# Mutating a minibinder against the B0361.4 globin domain

The target is the globin domain of the uncharacterized Caenorhabditis elegans protein B0361.4.

Target sequence: LVPSLNRLRIQQCFKAAKPSIGDAIMKRAAASRAEMRTMLSKMNEKQIECLGKQMFELITDAVENADKSEKVLTHARQLGGTYASLCPLGFRPDLFAPLADAAIAECVKLDGVHKRCETLSAWSQLFSALFTGVRDGYY

Starting binder: DEDENLSEEEAERVFRAYIRFQRAFYGGPFTDDEAEFLESIFESFTLDQKRRAARAYRRILRRFFQ

Computed backbone of the complex, before any changes:
Amino acid sequence: LVPSLNRLRIQQCFKAAKPSIGDAIMKRAAASRAEMRTMLSKMNEKQIECLGKQMFELITDAVENADKSEKVLTHARQLGGTYASLCPLGFRPDLFAPLADAAIAECVKLDGVHKRCETLSAWSQLFSALFTGVRDGYY
Amino acid sequence: DEDENLSEEEAERVFRAYIRFQRAFYGGPFTDDEAEFLESIFESFTLDQKRRAARAYRRILRRFFQ
Repeated sequence: LVPSLNRLRIQQCFKAAKPSIGDAIMKRAAASRAEMRTMLSKMNEKQIECLGKQMFELITDAVENADKSEKVLTHARQLGGTYASLCPLGFRPDLFAPLADAAIAECVKLDGVHKRCETLSAWSQLFSALFTGVRDGYY
Repeated sequence: DEDENLSEEEAERVFRAYIRFQRAFYGGPFTDDEAEFLESIFESFTLDQKRRAARAYRRILRRFFQ
């Protein structure tokens, strides 16, 4: 996934992550796109929490296994299928972009908590690859 | 697509096949909690929503059996 970039840096920064980062990602995506907000409004709190947890678990897998891309991409494809099941609530694949942007923004915040590190390009590269897998599983 | 007018029973069979496949193919990443999530979503759907979801499930399943 991120074979030649700062894998150790990402792994080190992600140690500060809490499971609630998934909820923060969903909230940020909903704030940036009305279509995401509309979809989430049709779900109860437990269902929204599950989506956040699923996102956190995928990110955790990607960070911990950044050198094992097929394992991580298999997990990403599984999540893509989950999002396909949300199409009756208004989900569309073009919403993956704001979701990825939200994920990057939340993860970059981890970098500013403990030290000045410029990992935006590494996070962007990670999530670009990850959401390629998610889109692949959506089909 | 002759499946556009699936009965509720047919849509539920597709959903169950999808769940069974997800468990078998993905194993660990597909947990009981994820299955419960999908069940709660699908059970809340109207017939039209179940048909739409079933078409998505069939599309995904075709990638592995056709």

All structures and outcomes here are computed predictions, not measurements.

## Round 1

Q: What does E34->L / Q49->E / R52->L do to the starting binder?

A: Predicted binding is about the same, so the start remains the current lead. Binder L34 removes a negative charge near target E57 and meets target Q78 and T82. Binder positions 49 and 52 still touch target P88, but L52 cannot keep arginine's hydrogen bond to the target C87 backbone. Gains and losses may cancel.

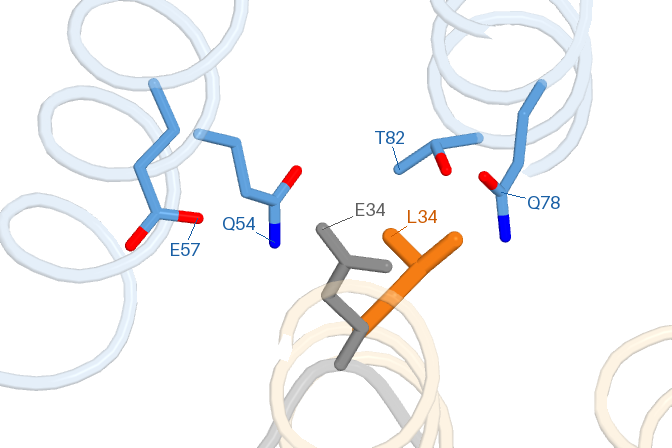
E34->L, with the old side chain gray, the new one orange, and target Q54, E57, Q78 and T82 blue. These views use one predicted model apiece and draw its polar contacts as dashes; the text follows the consensus of the predictions, so the two can differ.

## Round 2

Q: How does F30->R / E43->N / R59->N fare?

A: It is expected to be a weaker binder and is dropped. Binder R30 hydrogen-bonds to target H75 but approaches the like-charged target K71. Binder N59 loses target Y138 and Y139, while position 43 makes no lasting contact. Either the repulsion or the shortened side chain could be responsible.

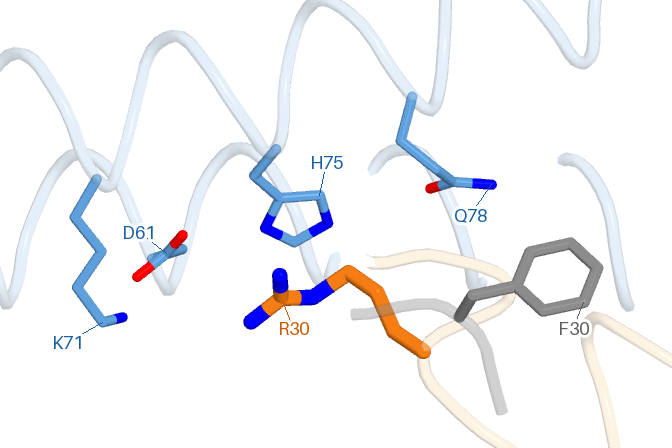
F30->R beside target K71, H75 and Q78.

## Round 3

Q: What follows from F37->N / S40->Y / I41->Y / Q49->R?

A: A far weaker binder is expected, and the current lead stays. The variant cannot be placed reliably. Binder F37 had nestled among target M43, Q47, C50, L51 and T82, with I41 against target Q47 and L86. Small, polar asparagine plausibly suits this largely nonpolar patch poorly, though no mutation is isolated.

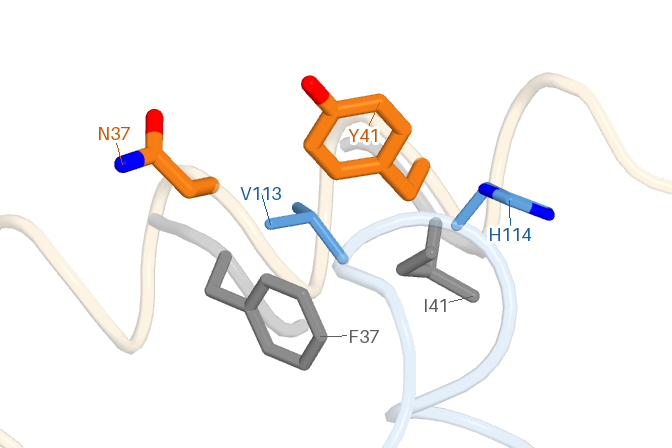
F37->N / I41->Y with target V113 and H114, the old binder overlaid on the new pose.

## Round 4

Q: What about F37->W / R59->W / I60->V / R63->T?

A: This is also expected to be a far weaker binder and is discarded. No trustworthy arrangement emerges. Tryptophan may be too bulky for binder F37's site, and replacing R59 and R63 removes the helix 3 side chains that held target D136, Y138 and Y139.

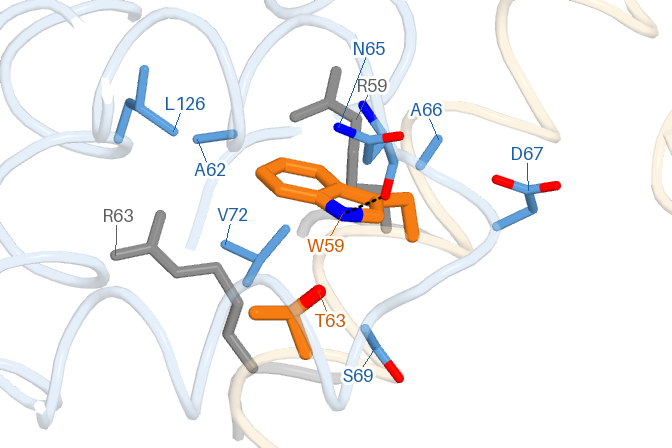
R59->W / R63->T with target N65, A66 and D67, the old binder overlaid on the new pose.

## Round 5

Q: How does E34->S / R59->F / R63->N compare with the current lead?

A: It is expected to bind more weakly and is set aside. Binder S34 only grazes target Q78, and neither F59 nor N63 keeps a steady contact. The salt bridge to target D136 and nearby backbone hydrogen bonds vanish, suggesting that this region suits arginine's reach and charge.

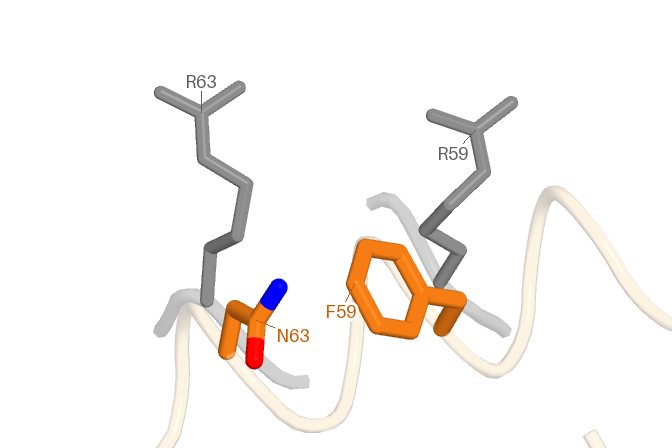
R59->F / R63->N, the old binder overlaid on the new pose.

## Round 6

Q: What is the effect of E12->R / D33->E / E34->L / R52->L?

A: A stronger binder is expected, and it becomes the current lead. Binder E33 preserves the salt bridge to target K53, and L34 rests on target Q54 without repelling target E57. Binder R12 lies outside the interface, and L52 brushes target C87 and P88. Both leucines appeared in round 1 without a net gain, so the contacts leave the improvement partly unexplained.

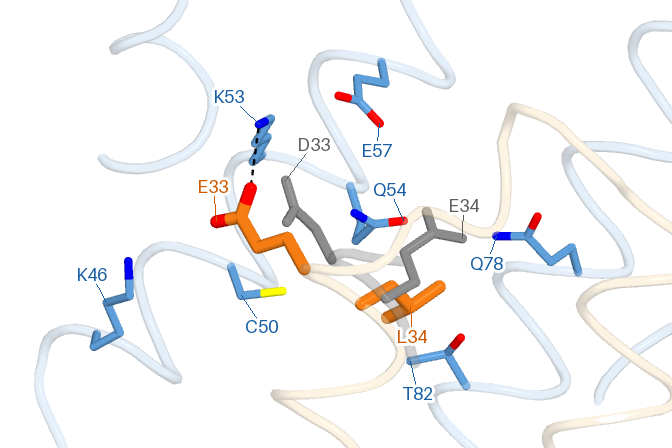
D33->E / E34->L near target K53, Q54 and E57.

## Round 7

Q: Where does D1->S / F30->R / L38->M take the design?

A: It is expected to be a stronger binder, and all three mutations carry forward. Binder R30 lies against target H75 and hydrogen-bonds to target Q78, which also gains a bond from binder T31. Flexible M38 settles on target T82, which leucine only grazed; binder S1 makes no lasting contact. Credit cannot be divided, but R30 is evidently tolerated here.

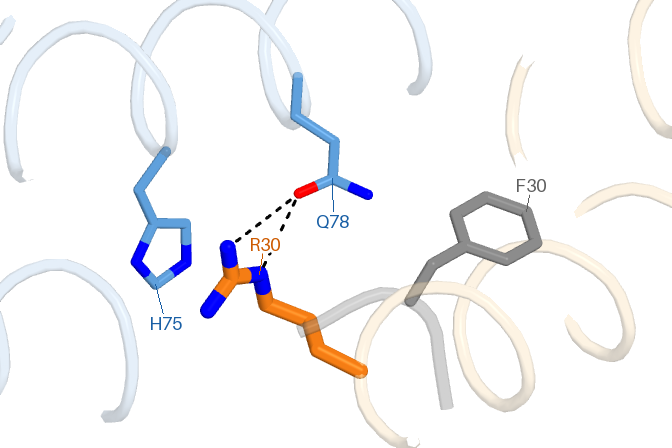
F30->R beside target H75 and Q78.

## Round 8

Q: What does R59->N do alone?

A: The variant is expected to be a weaker binder, with some doubt, and is not kept. Binder R59 had hydrogen-bonded to the target Y138 backbone and touched target Y139. Asparagine does neither, presumably being too short. This may explain part of round 2.

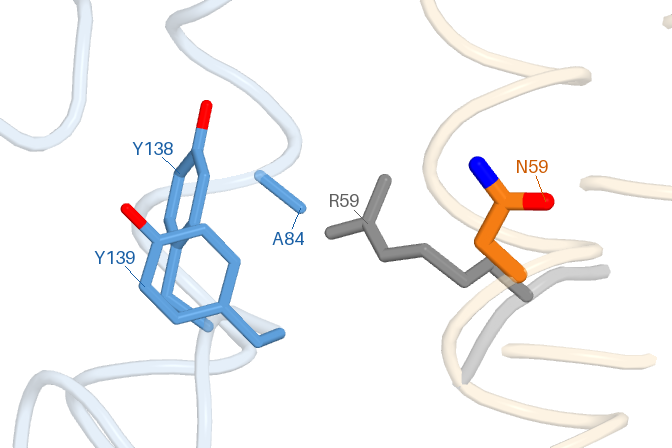
R59->N with target A84, Y138 and Y139.

## Round 9

Q: How does R30->F / L52->E / A56->V / Y57->F turn out?

A: The prediction is a weaker binder, so the current lead holds. Binder V56 gains packing against target A84 and C87, and E52 stays on target P88. However, the phenylalanines give up hydrogen bonds to target Q78 and S85, and binder T31 also loses its bond to Q78. These polar losses may outweigh the packing.

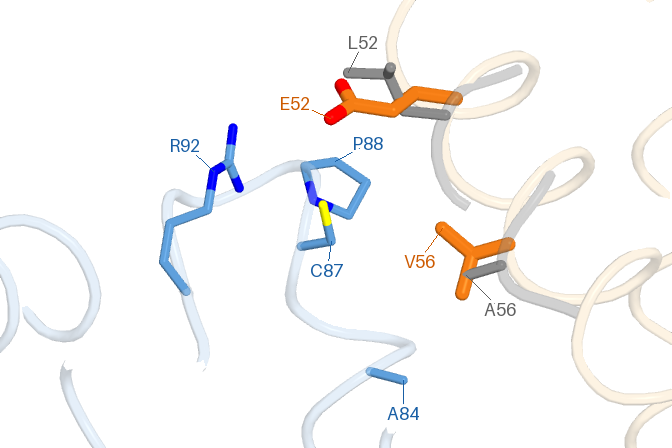
L52->E / A56->V near target A84, C87 and P88.

## Round 10

Q: What happens with M38->L / L52->E / Y57->F?

A: Expected binding is essentially unchanged, and nothing is adopted. Binder L38 loosens its contact with target T82, E52 touches target C87 and P88, and F57 loses the hydrogen bond to target S85. Tolerance of this set points to position 30 or 56 in round 9, and suggests M38 is dispensable.

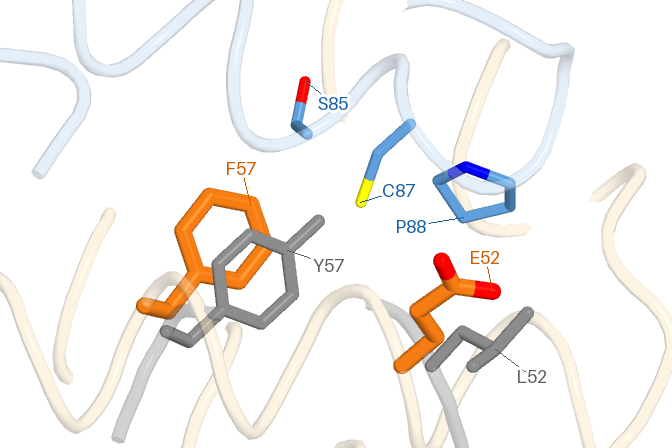
L52->E / Y57->F near target S85, C87 and P88.

## Round 11

Q: What comes of F45->Y?

A: A slightly stronger binder is expected, making this the current lead. In the binder's loop, the ring stays against target P88 and L89, while the added hydroxyl allows a hydrogen bond to the target S85 backbone. Adding that bond without sacrificing packing likely explains the small gain.

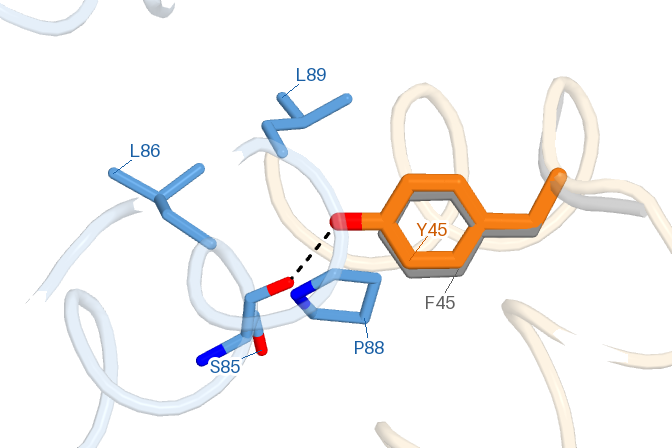
F45->Y beside target S85, P88 and L89.

## Round 12

Q: How does the design respond to R30->N / F37->S / A53->I?

A: It is expected to be a far weaker binder and is dropped. Its placement is too uncertain to read contacts. Serine probably cannot fill binder F37's site around target M43, L51 and L86. Losing R30's bonds to target H75 and Q78, or enlarging binder A53 beside target P88, could also contribute.

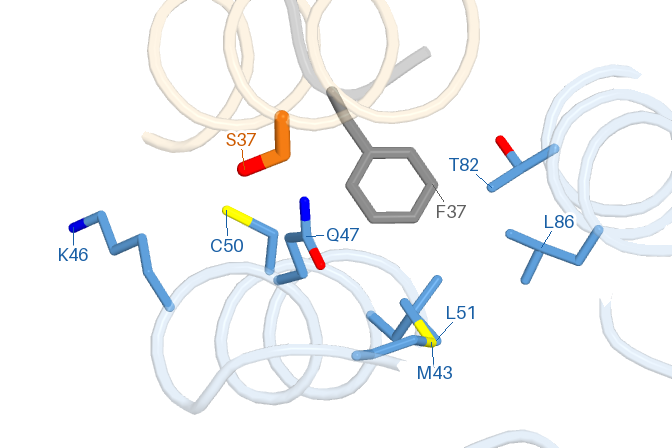
F37->S with target M43, C50, L51, T82 and L86.

## Round 13

Q: What does Y26->L / L34->T / R59->E bring?

A: Much weaker binding is expected, leaving the current lead in place. Binder L26 only skims target T74, where tyrosine covered both T74 and Q78. Binder T34 keeps target Q78 but loses target Q54, and E59 loses the bond to target Y138. Losses across all three binder helices may add up.

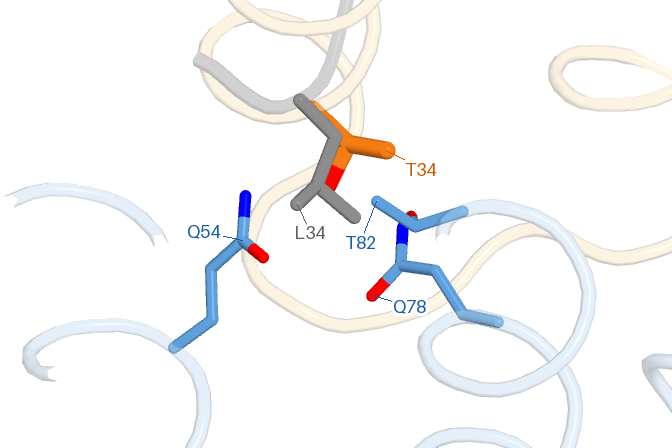
L34->T near target Q54, Q78 and T82.

## Round 14

Q: What is the result of Y45->Q?

A: The variant is expected to be a weaker binder, so tyrosine stays. Binder Q45 retains the target S85 backbone bond and contact with target P88, but loses target L89. The hydrogen bond alone therefore seems insufficient without the ring's broad nonpolar surface.

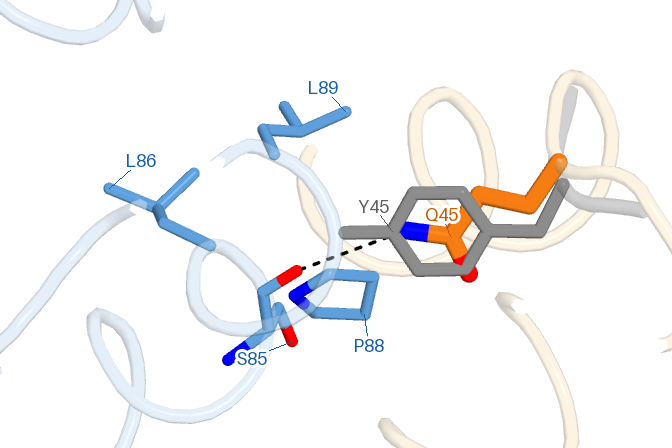
Y45->Q beside target S85, P88 and L89.

## Round 15

Q: How does D3->F / L34->K / I60->K perform?

A: A far weaker binder is expected, and it is discarded. Yet binder K34 forms a salt bridge with target E57 and a hydrogen bond to target Q78, while K60 bonds to the target G137 backbone. Binder F3 stays off the interface. Partly burying the lysines may cost more than these bonds repay, and binder R30, F37 and L52 each lose some packing.

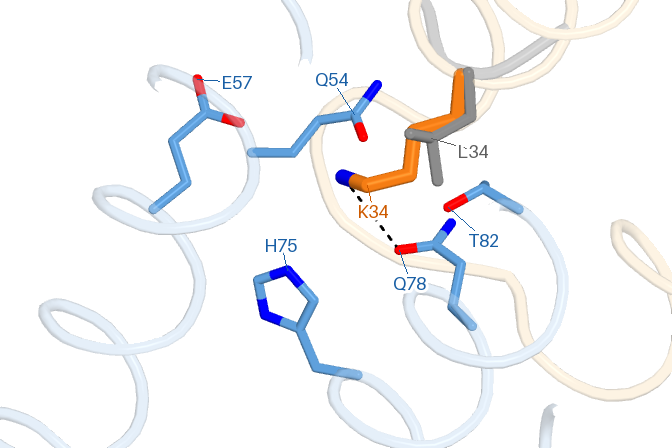
L34->K among target Q54, E57, Q78 and T82.

## Round 16

Q: What does L52->M do?

A: It is expected to bind about equally well, and leucine is retained. Both binder side chains rest on target P88, so methionine appears to add little.

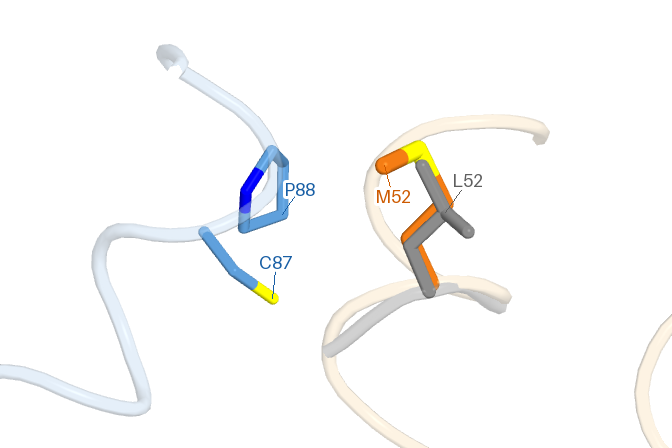
L52->M beside target C87 and P88.

## The final design

The best design comes from round 11 and is expected to be a far stronger binder than the start. It carries D1->S / E12->R / F30->R / D33->E / E34->L / L38->M / F45->Y / R52->L.

Final binder: SEDENLSEEEARRVFRAYIRFQRAFYGGPRTDELAEFMESIFESYTLDQKRLAARAYRRILRRFFQ

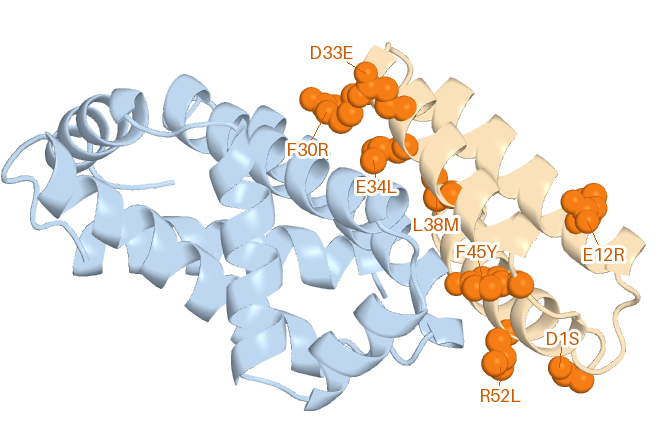
The final complex, with the target pale blue, the binder pale orange and mutated side chains as orange spheres.

## What this target wants from a binder

The predictions favor phenylalanine at binder position 37, against target M43, C50, L51 and L86. Every variant replacing it fares far worse, though always alongside other mutations. At binder position 45, single mutations support an aromatic ring over target P88 and L89, with tyrosine slightly ahead.

Around target Q78, the favored binder combines aromatic Y26, hydrogen-bonding R30 and nonpolar L34. An acidic residue at binder position 33 pairs with target K53. Long, positive R59 and R63 on the binder reach target D136, Y138 and Y139. These preferences rest mostly on grouped mutations, while binder position 52 appears permissive.

The predictions argue against shrinking the aromatic contacts, replacing those arginines, or introducing lysines together at binder positions 34 and 60. New polar bonds appear most useful when the surrounding packing survives.